# Mutating a minibinder against a PTS EIIA domain protein

Our target is a PTS EIIA type-2 domain-containing protein from Marispirochaeta.

Target sequence: MEDSAMDYHHLLPPSSVLVPLRAETKQEAFDELFAGISMLRTLDRIHGLKEAVLRRELEGNTGIGHGVAMAHGKLQSLTDIFLCLGISMHGIEYGSYDGEPVRLLFVAANPPSMQGVYLHMLAVLSRYLHLAAFRERIINSEGHIARVLLHGALDTIGSGYAISA

Starting binder sequence: GKDYNFTLVKRPRIRVNGRDFLVYIFKVTIVDDDDPDNLPLVIAITNDDGDDDDIDDVFDKFLLAVEVPKDMSVDDAEAEGRRVIRRFFR

Structure prediction before any mutation:
């Protein structure tokens, strides 16, 4: 096995979780995240990430229900995958299909060459985020605790099966 | 990091609560590794009913994904996809 280990701990670095996210609407939430998280500001300044995320959102709402949204932008110029999170105590009017306001708003970014890595990340997050207890634990957490919980989840990517050789 | 290959095994259309979903069942292999028996299947779900021939264009449309045991049959994986949809997309 190659020792190019996929260390997902870089996906949610310190300062990548904004809590509380105070926005009331989807547009306000993206404005607040891209102003409040330095990694998103940098990715937007260099690569135009905010516009890519908004354009993708217009193609189809990224709310997946139960107060969770997985917004993302695919940009050829990126060389890595990124993940940030905003946690709203009161919920964001997001237009999710189930009518629930969004309380956990993820923003991901990846180049097309890393779509497989993105899909694995989505699979791990989807597994944990369907669990009400896990969602509530994250929503009620300070940012560094939310990161620890999500890193624990991300460490299980492929864990039910021997991916390492 | 590792690069993964996703090979489409089946793409059933699954209807839950009056909504149509496409469920992509992928076999996953690691680039430069020929041992597929060690990797899970991945089920990815979109509510887009278009017939995309280019898998690279569909990845942005996935709403959810799950990993399932590598020895799970395709029929069981399809059933798991239906259960995931019911849990998320009532």
């Amino acid at each position: 096995m190659e020792d190019s280990a996929m260390d997902y701990h870089h996906l949610l670095p310190p300062s990548s979780v904004l809590v509380p996210l105070r926005a009331e609407t989807k547009q306000e939430a993206f404005d607040e995240l891209f102003a409040g998280i330095s990694m998103l500001r940098t990715l937007d300044r260099i690569h135009g990430l905010k516009e890519a995320v908004l354009r993708r959102e217009l193609e189809g709402n990224t709310g997946i229900g139960h107060g969770v949204a997985m917004a993302h932008g695919k940009l050829q110029s990126l060389t890595d995958i990124f993940l940030c999170l905003g946690i709203s105590m009161h919920g964001i009017e997001y237009g999710s299909y189930d009518g629930e306001p969004v309380r956990l708003l993820f923003v991901a970014a990846n180049p097309p060459s890393m779509q497989g890595v993105y899909l694995h990340m989505l699979a791990v997050l989807s597994r944990y985020l369907h669990l009400a207890a896990f969602r509530e634990r994250i929503i009620n957490s300070e940012g560094h605790i939310a990161r620890v919980l999500l890193h624990g989840a991300l460490d299980t990517i492929g864990s039910g099966y021997a991916i390492s050789a | 990091g590792k690069d993964y290959n996703f090979t489409l095994v089946k793409r059933p259309r699954i209807r839950v609560n009056g909504r149509d979903f496409l469920v992509y069942i992928f076999k996953v292999t690691i680039v430069d590794d020929d041992d597929p028996d060690n990797l899970p299947l991945v089920i990815a779900i979109t509510n887009d009913d278009g017939d995309d021939d280019d898998i690279d264009d569909v990845f942005d449309k996935f709403l959810l994904a799950v990993e399932v045991p590598k020895d799970m049959s395709v029929d069981d994986a399809e059933a798991e996809g239906r259960r995931v949809i019911r849990r998320f997309f009532r």

Every structure and every effect on binding here is a computer prediction, not a measurement.

## Strands 4 and 5

We begin with A44V, in the binder's fourth strand, where the alanine only grazes the target's L119. Here A44V lowers predicted binding, and we keep the starting design. The variant has no reliable placement on the target, so we have no new contacts to inspect. Valine branches close to the backbone, and that bulk may be hard to accommodate.

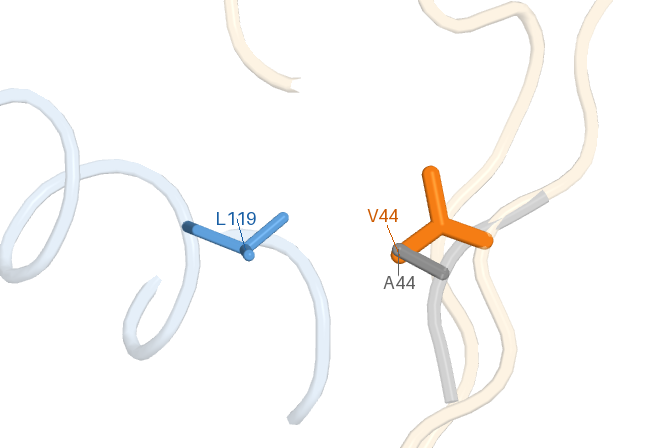
A44V beside target L119, with the old side chain in gray, the new one in orange and the target in blue. The close-ups each come from a single predicted structure, whose polar contacts are dashed; the description keeps to bonds found in a majority of the models.

Next, the binder is altered by A65I in strand 5, where the alanine rests against target L122 and A123 and its backbone hydrogen-bonds to target S126. The predicted grip is thereby tightened, and this becomes the best design so far.

Isoleucine keeps target L122 and the bond to S126, and trades A123 for L119. A longer hydrophobic side chain plausibly reaches these leucines better than a methyl group can. The whole binder also shifts: its K2 meets target S4 and its D3 meets target V117, while its F26 and V42 leave target L119.

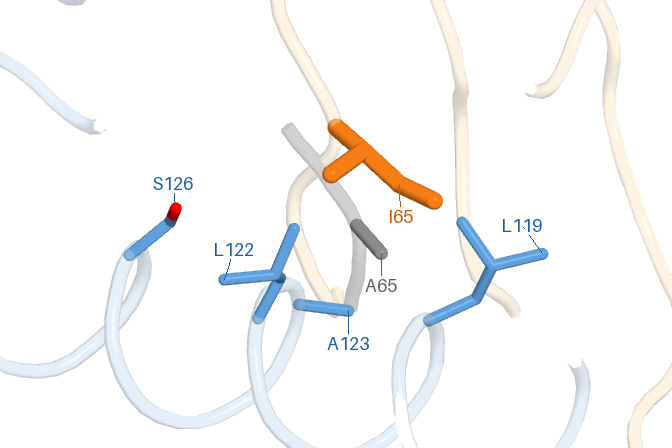
A65I with target L119, L122, A123 and S126.

Building on that, we try V42Q in strand 4, where the valine now lies against target A123. What V42Q does, basically, is sharply reduce predicted binding. No convincing complex emerges, and valine stays. Glutamine is longer and polar, so it probably suits this small, nonpolar contact poorly.

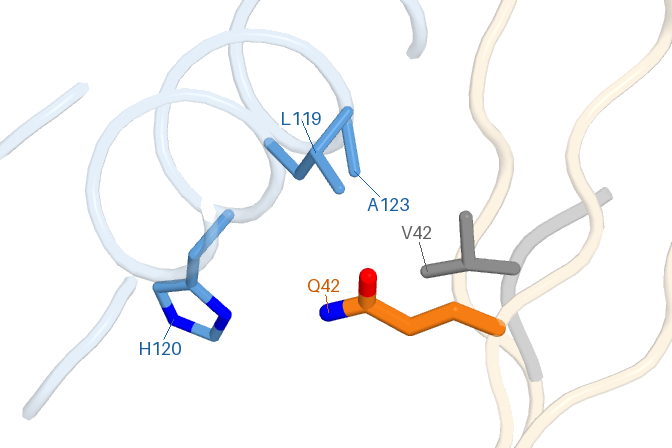
V42Q with target L119, H120 and A123.

## The loops and strands around the target helix

Now three mutations come together: K2W, F6H and D37H. The binder's K2, in a loop, touches target S4. Its F6, in strand 1, covers target G116, L119 and H120, and its D37, in another loop, brushes target S164.

Here the combination lowers predicted binding steeply, leaving no dependable bound structure, and we drop it. Putting a more polar ring against target L119 could be costly, but we cannot separate that from the other changes.

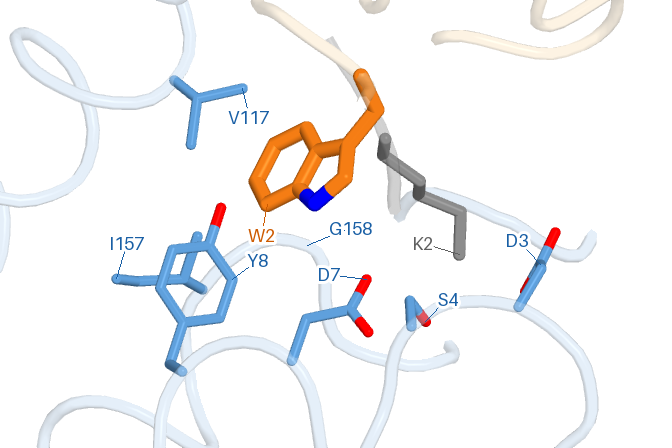
K2W, overlaid on the earlier design's pose, with target residues including S4, D7, Y8 and V117.

The binder is next altered by L39E, at a loop position with no consistent target contact. Its modelled grip is thereby loosened, so leucine stays. The glutamate finds no lasting partner either. Elsewhere, binder F59 picks up target Y118, while binder K2 and D3 let go of target S4 and V117. The effect may be indirect, as the contacts at position 39 don't explain it.

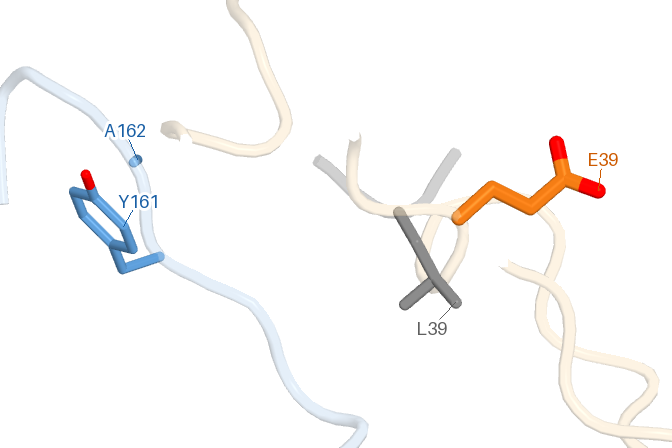
L39E with target Y161 and A162.

Consider F62L, in the loop before strand 5. The phenylalanine leans on target L119 and L122, and its backbone hydrogen-bonds to target R56. What F62L does, basically, is greatly reduce computed binding, and we set it aside. The variant cannot be placed with confidence. Leucine is hydrophobic too, but smaller, which suggests that this particular design depends on the reach of the ring.

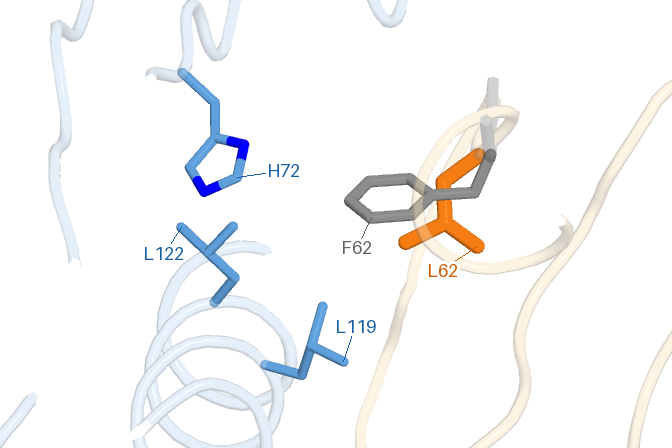
F62L with target H72, L119 and L122.

Our next variant combines F6Y, P40S and E67A. Binder F6 sits on target G116, L119 and H120, and binder P40, in strand 4, hardly reaches target Y161. Binder E67, in strand 5, lies against target A123, V124 and R127, with a hydrogen bond to H120, a salt bridge to R127 and a backbone-to-backbone bond with A123. Here the mutations raise predicted binding, and all three join A65I in the best design so far.

Y6 hydrogen-bonds to the target backbone at G116 and H120, and S40 hydrogen-bonds to target H120. A67 gives up the salt bridge, but stays against target A123 and V124, with its backbone bonded to A123 and R127. The pose shifts, bringing binder D3 against target S113 and M114. The new hydroxyl groups may more than repay the lost glutamate, though no single mutation can take the credit.

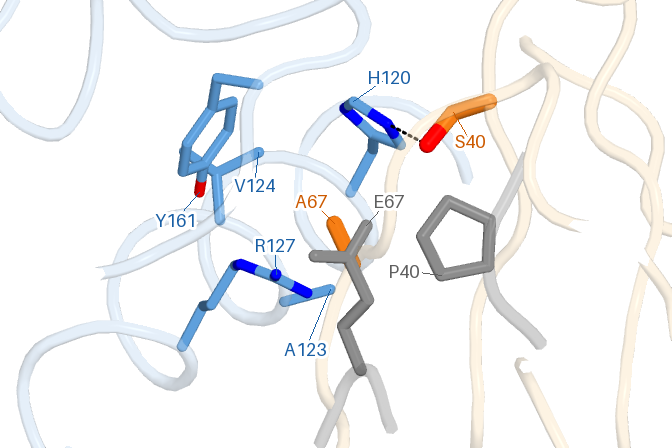
E67A and P40S with target H120, A123, V124, R127 and Y161.

On this new background, the binder is again altered by F62L, with the phenylalanine still against target L119 and L122. Its predicted grip is kept about as it was, and we retain F62. The leucine only skims target L119, yet this time there is little cost. Perhaps the new hydrogen bonds elsewhere make the ring less necessary. So the price of a mutation can depend on the rest of the design.

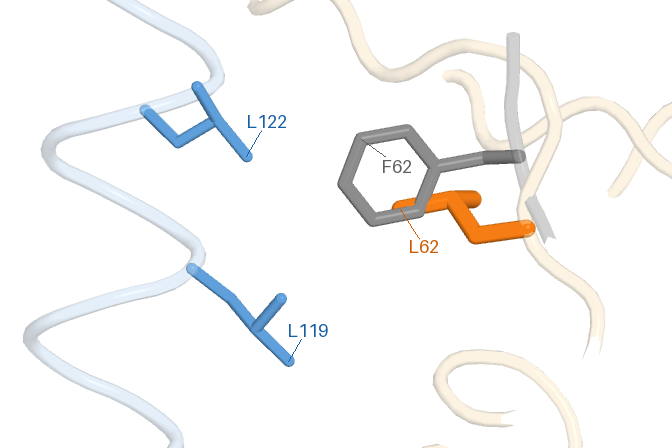
F62L with target L119 and L122.

## The amino-terminal segment and position 67

Now we take D3N, Y6F and F62L together. Binder D3 nestles against target S113 and M114 and hydrogen-bonds to the backbone of G116 and V117. Binder Y6 bonds to the target backbone at G116 and H120, while binder F62 touches target L119 and L122.

What this trio does, basically, is cut predicted binding severely, with no credible pose, and it goes no further. The variant removes a charge, a hydroxyl and a ring at once. Since F62L alone is tolerated on this background, suspicion falls on the other two mutations, or on the combination.

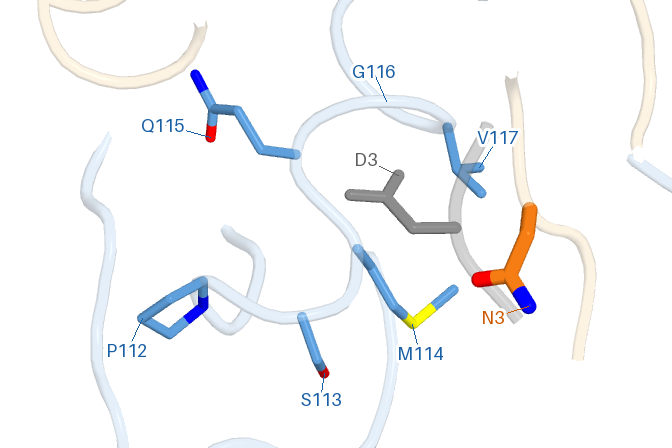
D3N with the target stretch from P112 to V117.

Then comes A67D. The alanine fits against target A123 and V124, its backbone bonded to A123 and R127. Here A67D lowers predicted binding drastically, and alanine stays. We get no trustworthy complex. Charge alone is an unlikely explanation, because earlier designs carry glutamate here. Aspartate is shorter, and may hold its charge too near the nonpolar patch.

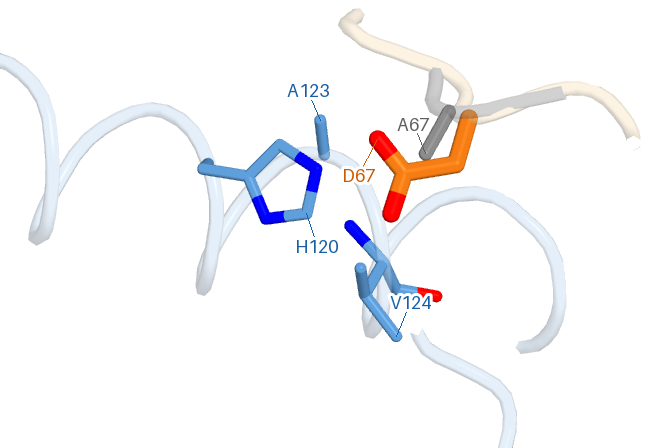
A67D, superimposed on the earlier design's pose, with target H120, A123 and V124.

Back at the amino terminus, the binder is altered by D3L, replacing the aspartate that bonds to the backbone of target G116 and V117. Its expected grip is thereby loosened a great deal, with no clear bound position, and we keep D3. Those target residues lie at the start of a helix, where exposed backbone NH groups welcome a negatively charged acceptor. Aspartate probably caps that helix, which a leucine side chain cannot do.

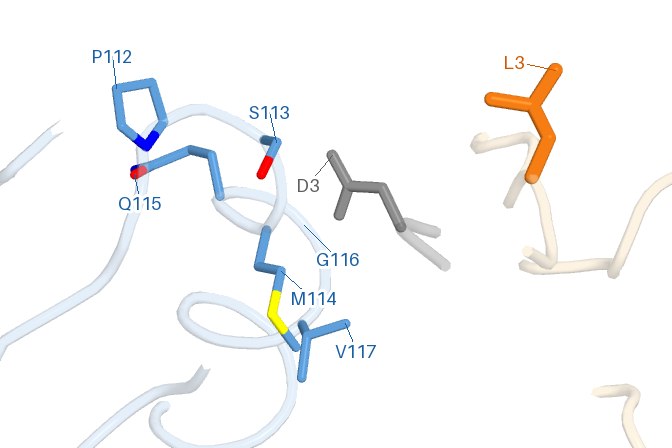
D3L, laid onto the earlier design's pose, with target P112 through V117.

What about Y6T? The tyrosine reaches from strand 1 to touch target G116 and bond to the backbone there and at H120. What Y6T does, basically, is reduce modelled binding heavily, so tyrosine stays. The placement becomes uncertain. Threonine also has a hydroxyl, but it is probably too short to span the gap, and it offers no ring to lay against the helix.

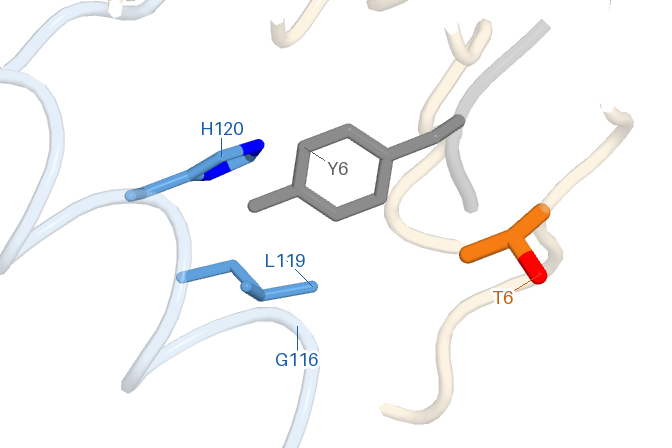
Y6T with target G116, L119 and H120.

We return to strand 5 with A67G, which removes the methyl group of the residue lying on target A123 and V124. Here A67G lowers predicted binding by a wide margin, and we discard it. No reliable pose is found. Glycine could in principle make the same backbone bonds, but it loses nonpolar contact and adds flexibility, which may unsettle the strand.

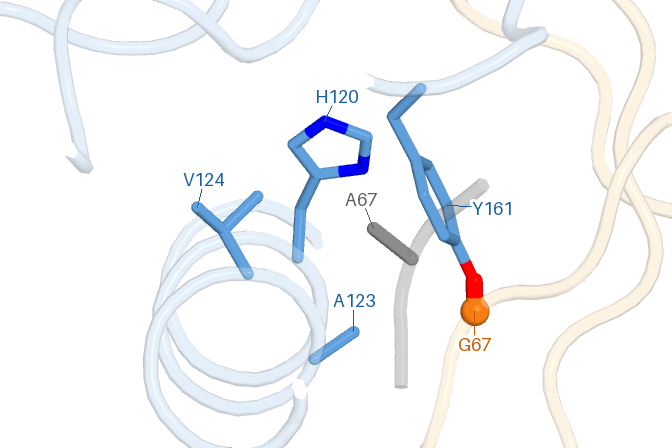
A67G with target H120, A123, V124 and Y161.

## Opposite the target's amino terminus

In strand 3, the binder is altered by I30R, where the isoleucine touches target A5. Its computed grip is thereby much weakened, and I30 stays. With no dependable structure, we can only infer the cause: a long, charged arginine may be a poor substitute for a branched hydrophobic residue that suits both the strand and its nonpolar neighbor.

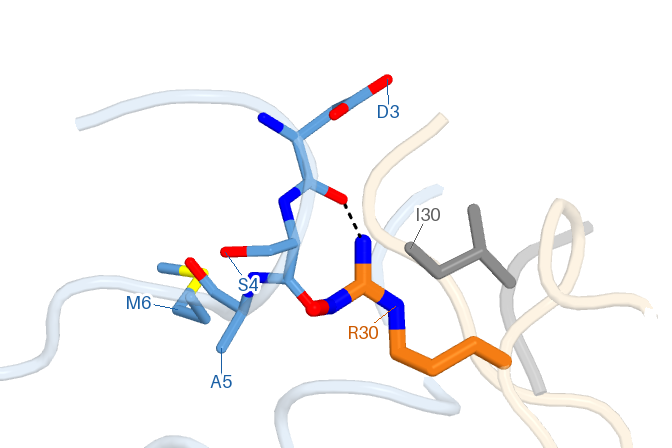
I30R with the target's D3, S4, A5 and M6.

The next variant carries G1N, Y4E and V68I. Binder G1 lightly brushes target T79 and M114, and binder V68, in strand 5, just reaches target R127. Binder Y4, in strand 1, lies among target M6, G116, V117 and H120.

What these mutations do, basically, is reduce predicted binding dramatically, and none is kept. The binder finds no convincing position. Exchanging a well-surrounded ring for a carboxylate makes Y4E the natural suspect, but this variant doesn't isolate it.

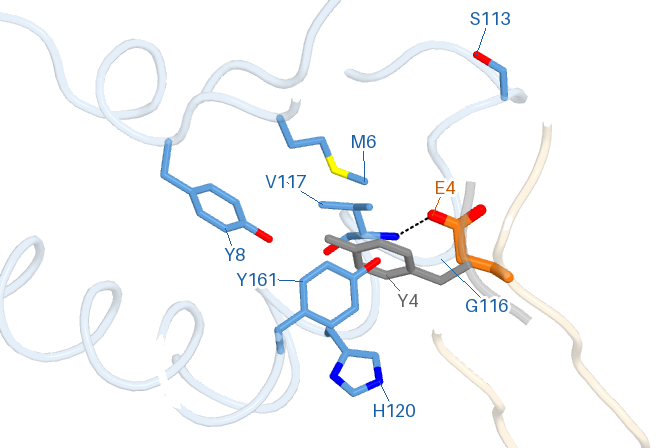
Y4E with target residues including M6, G116, V117 and H120.

## Strand 5 along the target helix

Now we try I65Y, where the isoleucine currently rests on target L122 and A123. Here I65Y lowers predicted binding sharply, so we stay with isoleucine. There is no well-defined complex to examine. A rigid ring with a polar tip is probably more than the space against this helix can hold.

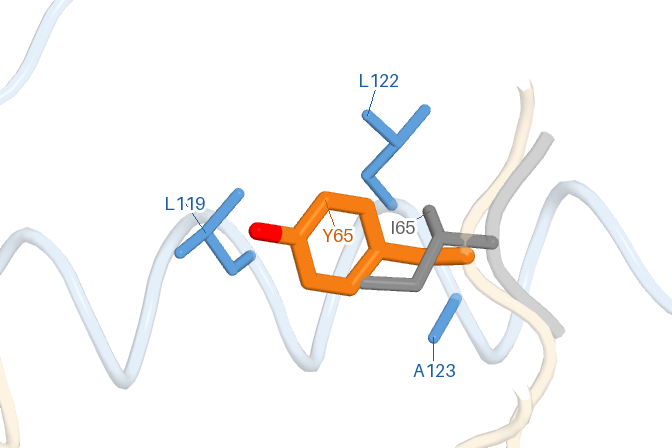
I65Y, overlaid on the earlier design's pose, with target L119, L122 and A123.

At that same contact with target L122 and A123, the binder is altered by I65L. Its predicted grip is thereby tightened, giving a new best design so far.

Leucine keeps both neighbors and adds target L119. Elsewhere, binder V28 and S40 meet target M6 as binder L39 leaves it. Leucine and isoleucine are the same size, so the likely difference is shape: branching farther from the backbone seems to fit the target's leucines better.

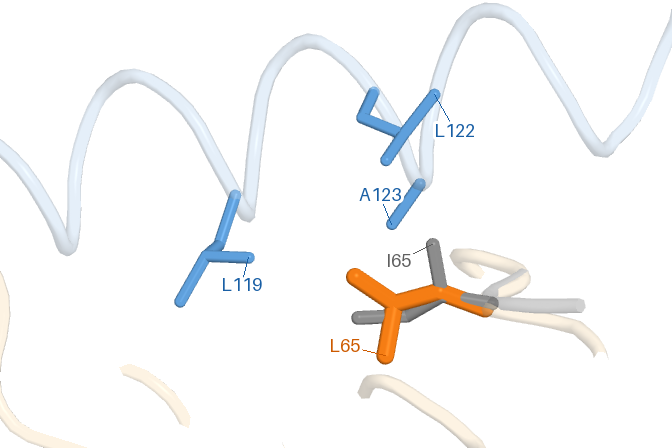
I65L with target L119, L122 and A123.

Next door in strand 5 we make L64Y, replacing a binder leucine that has no regular partner on the target at this stage. What L64Y does, basically, is greatly reduce predicted binding, and L64 stays.

The tyrosine does reach target H130, and binder L63 and F89 meet target Y97. But the pose shifts, and binder V28, I30 and S40 all lose target M6. The new contacts apparently come at the expense of a more useful patch.

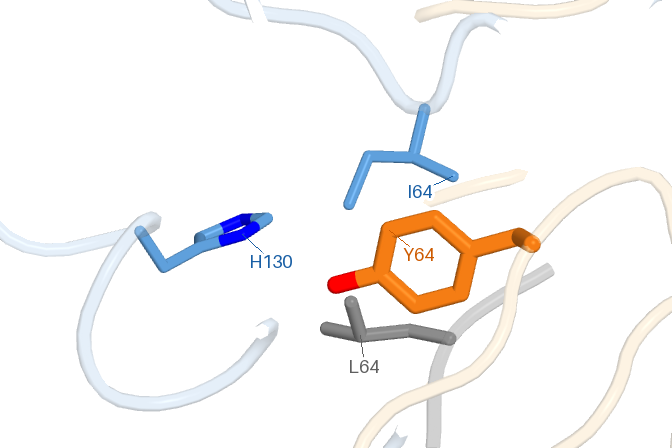
The binder's L64Y with the target's I64 and H130.

## The interface as a whole

The best design overall is the I65L variant, which differs from the start by F6Y, P40S, A65L and E67A. It is predicted to bind far better than the starting binder, and its interface is modelled with confidence.

Final binder sequence: GKDYNYTLVKRPRIRVNGRDFLVYIFKVTIVDDDDPDNLSLVIAITNDDGDDDDIDDVFDKFLLLVAVPKDMSVDDAEAEGRRVIRRFFR

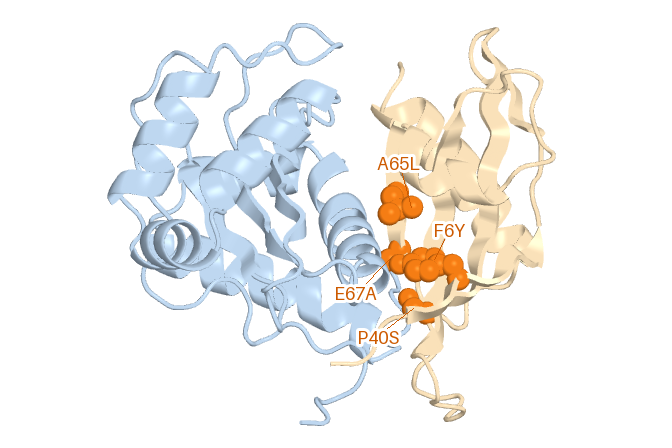
The whole final complex, with the target in pale blue, the binder in pale orange and the side chains that differ from the start as orange spheres.

So what does this target want? The predictions favor a binder that follows the target helix from Q115 to H130. At the start of that helix, they favor aspartate at binder position 3 to accept backbone hydrogen bonds, and tyrosines at 4 and 6 beside target G116 and H120. Serine at 40 adds a bond to H120, although positions 4 and 40 are only tested alongside other mutations.

Along the middle of the helix, they favor nonpolar side chains of well-matched size: leucine at binder position 65 against target L119, L122 and A123, valine at 42, and alanine at 67, where the binder's backbone also bonds to the target. Phenylalanine at 62 matters in an earlier design, but much less in a later one. At the edges, binder V28 and I30 cover target M6, while binder V84 and R87 meet target H130.

The predictions argue against glutamine or arginine at the nonpolar contacts of 42 and 30, respectively, and against glutamate at 39, valine at 44, and aspartate or glycine at 67. They also disfavor a hydrophobic residue at 3, a short side chain at 6, and a bulky tyrosine at 64 or 65.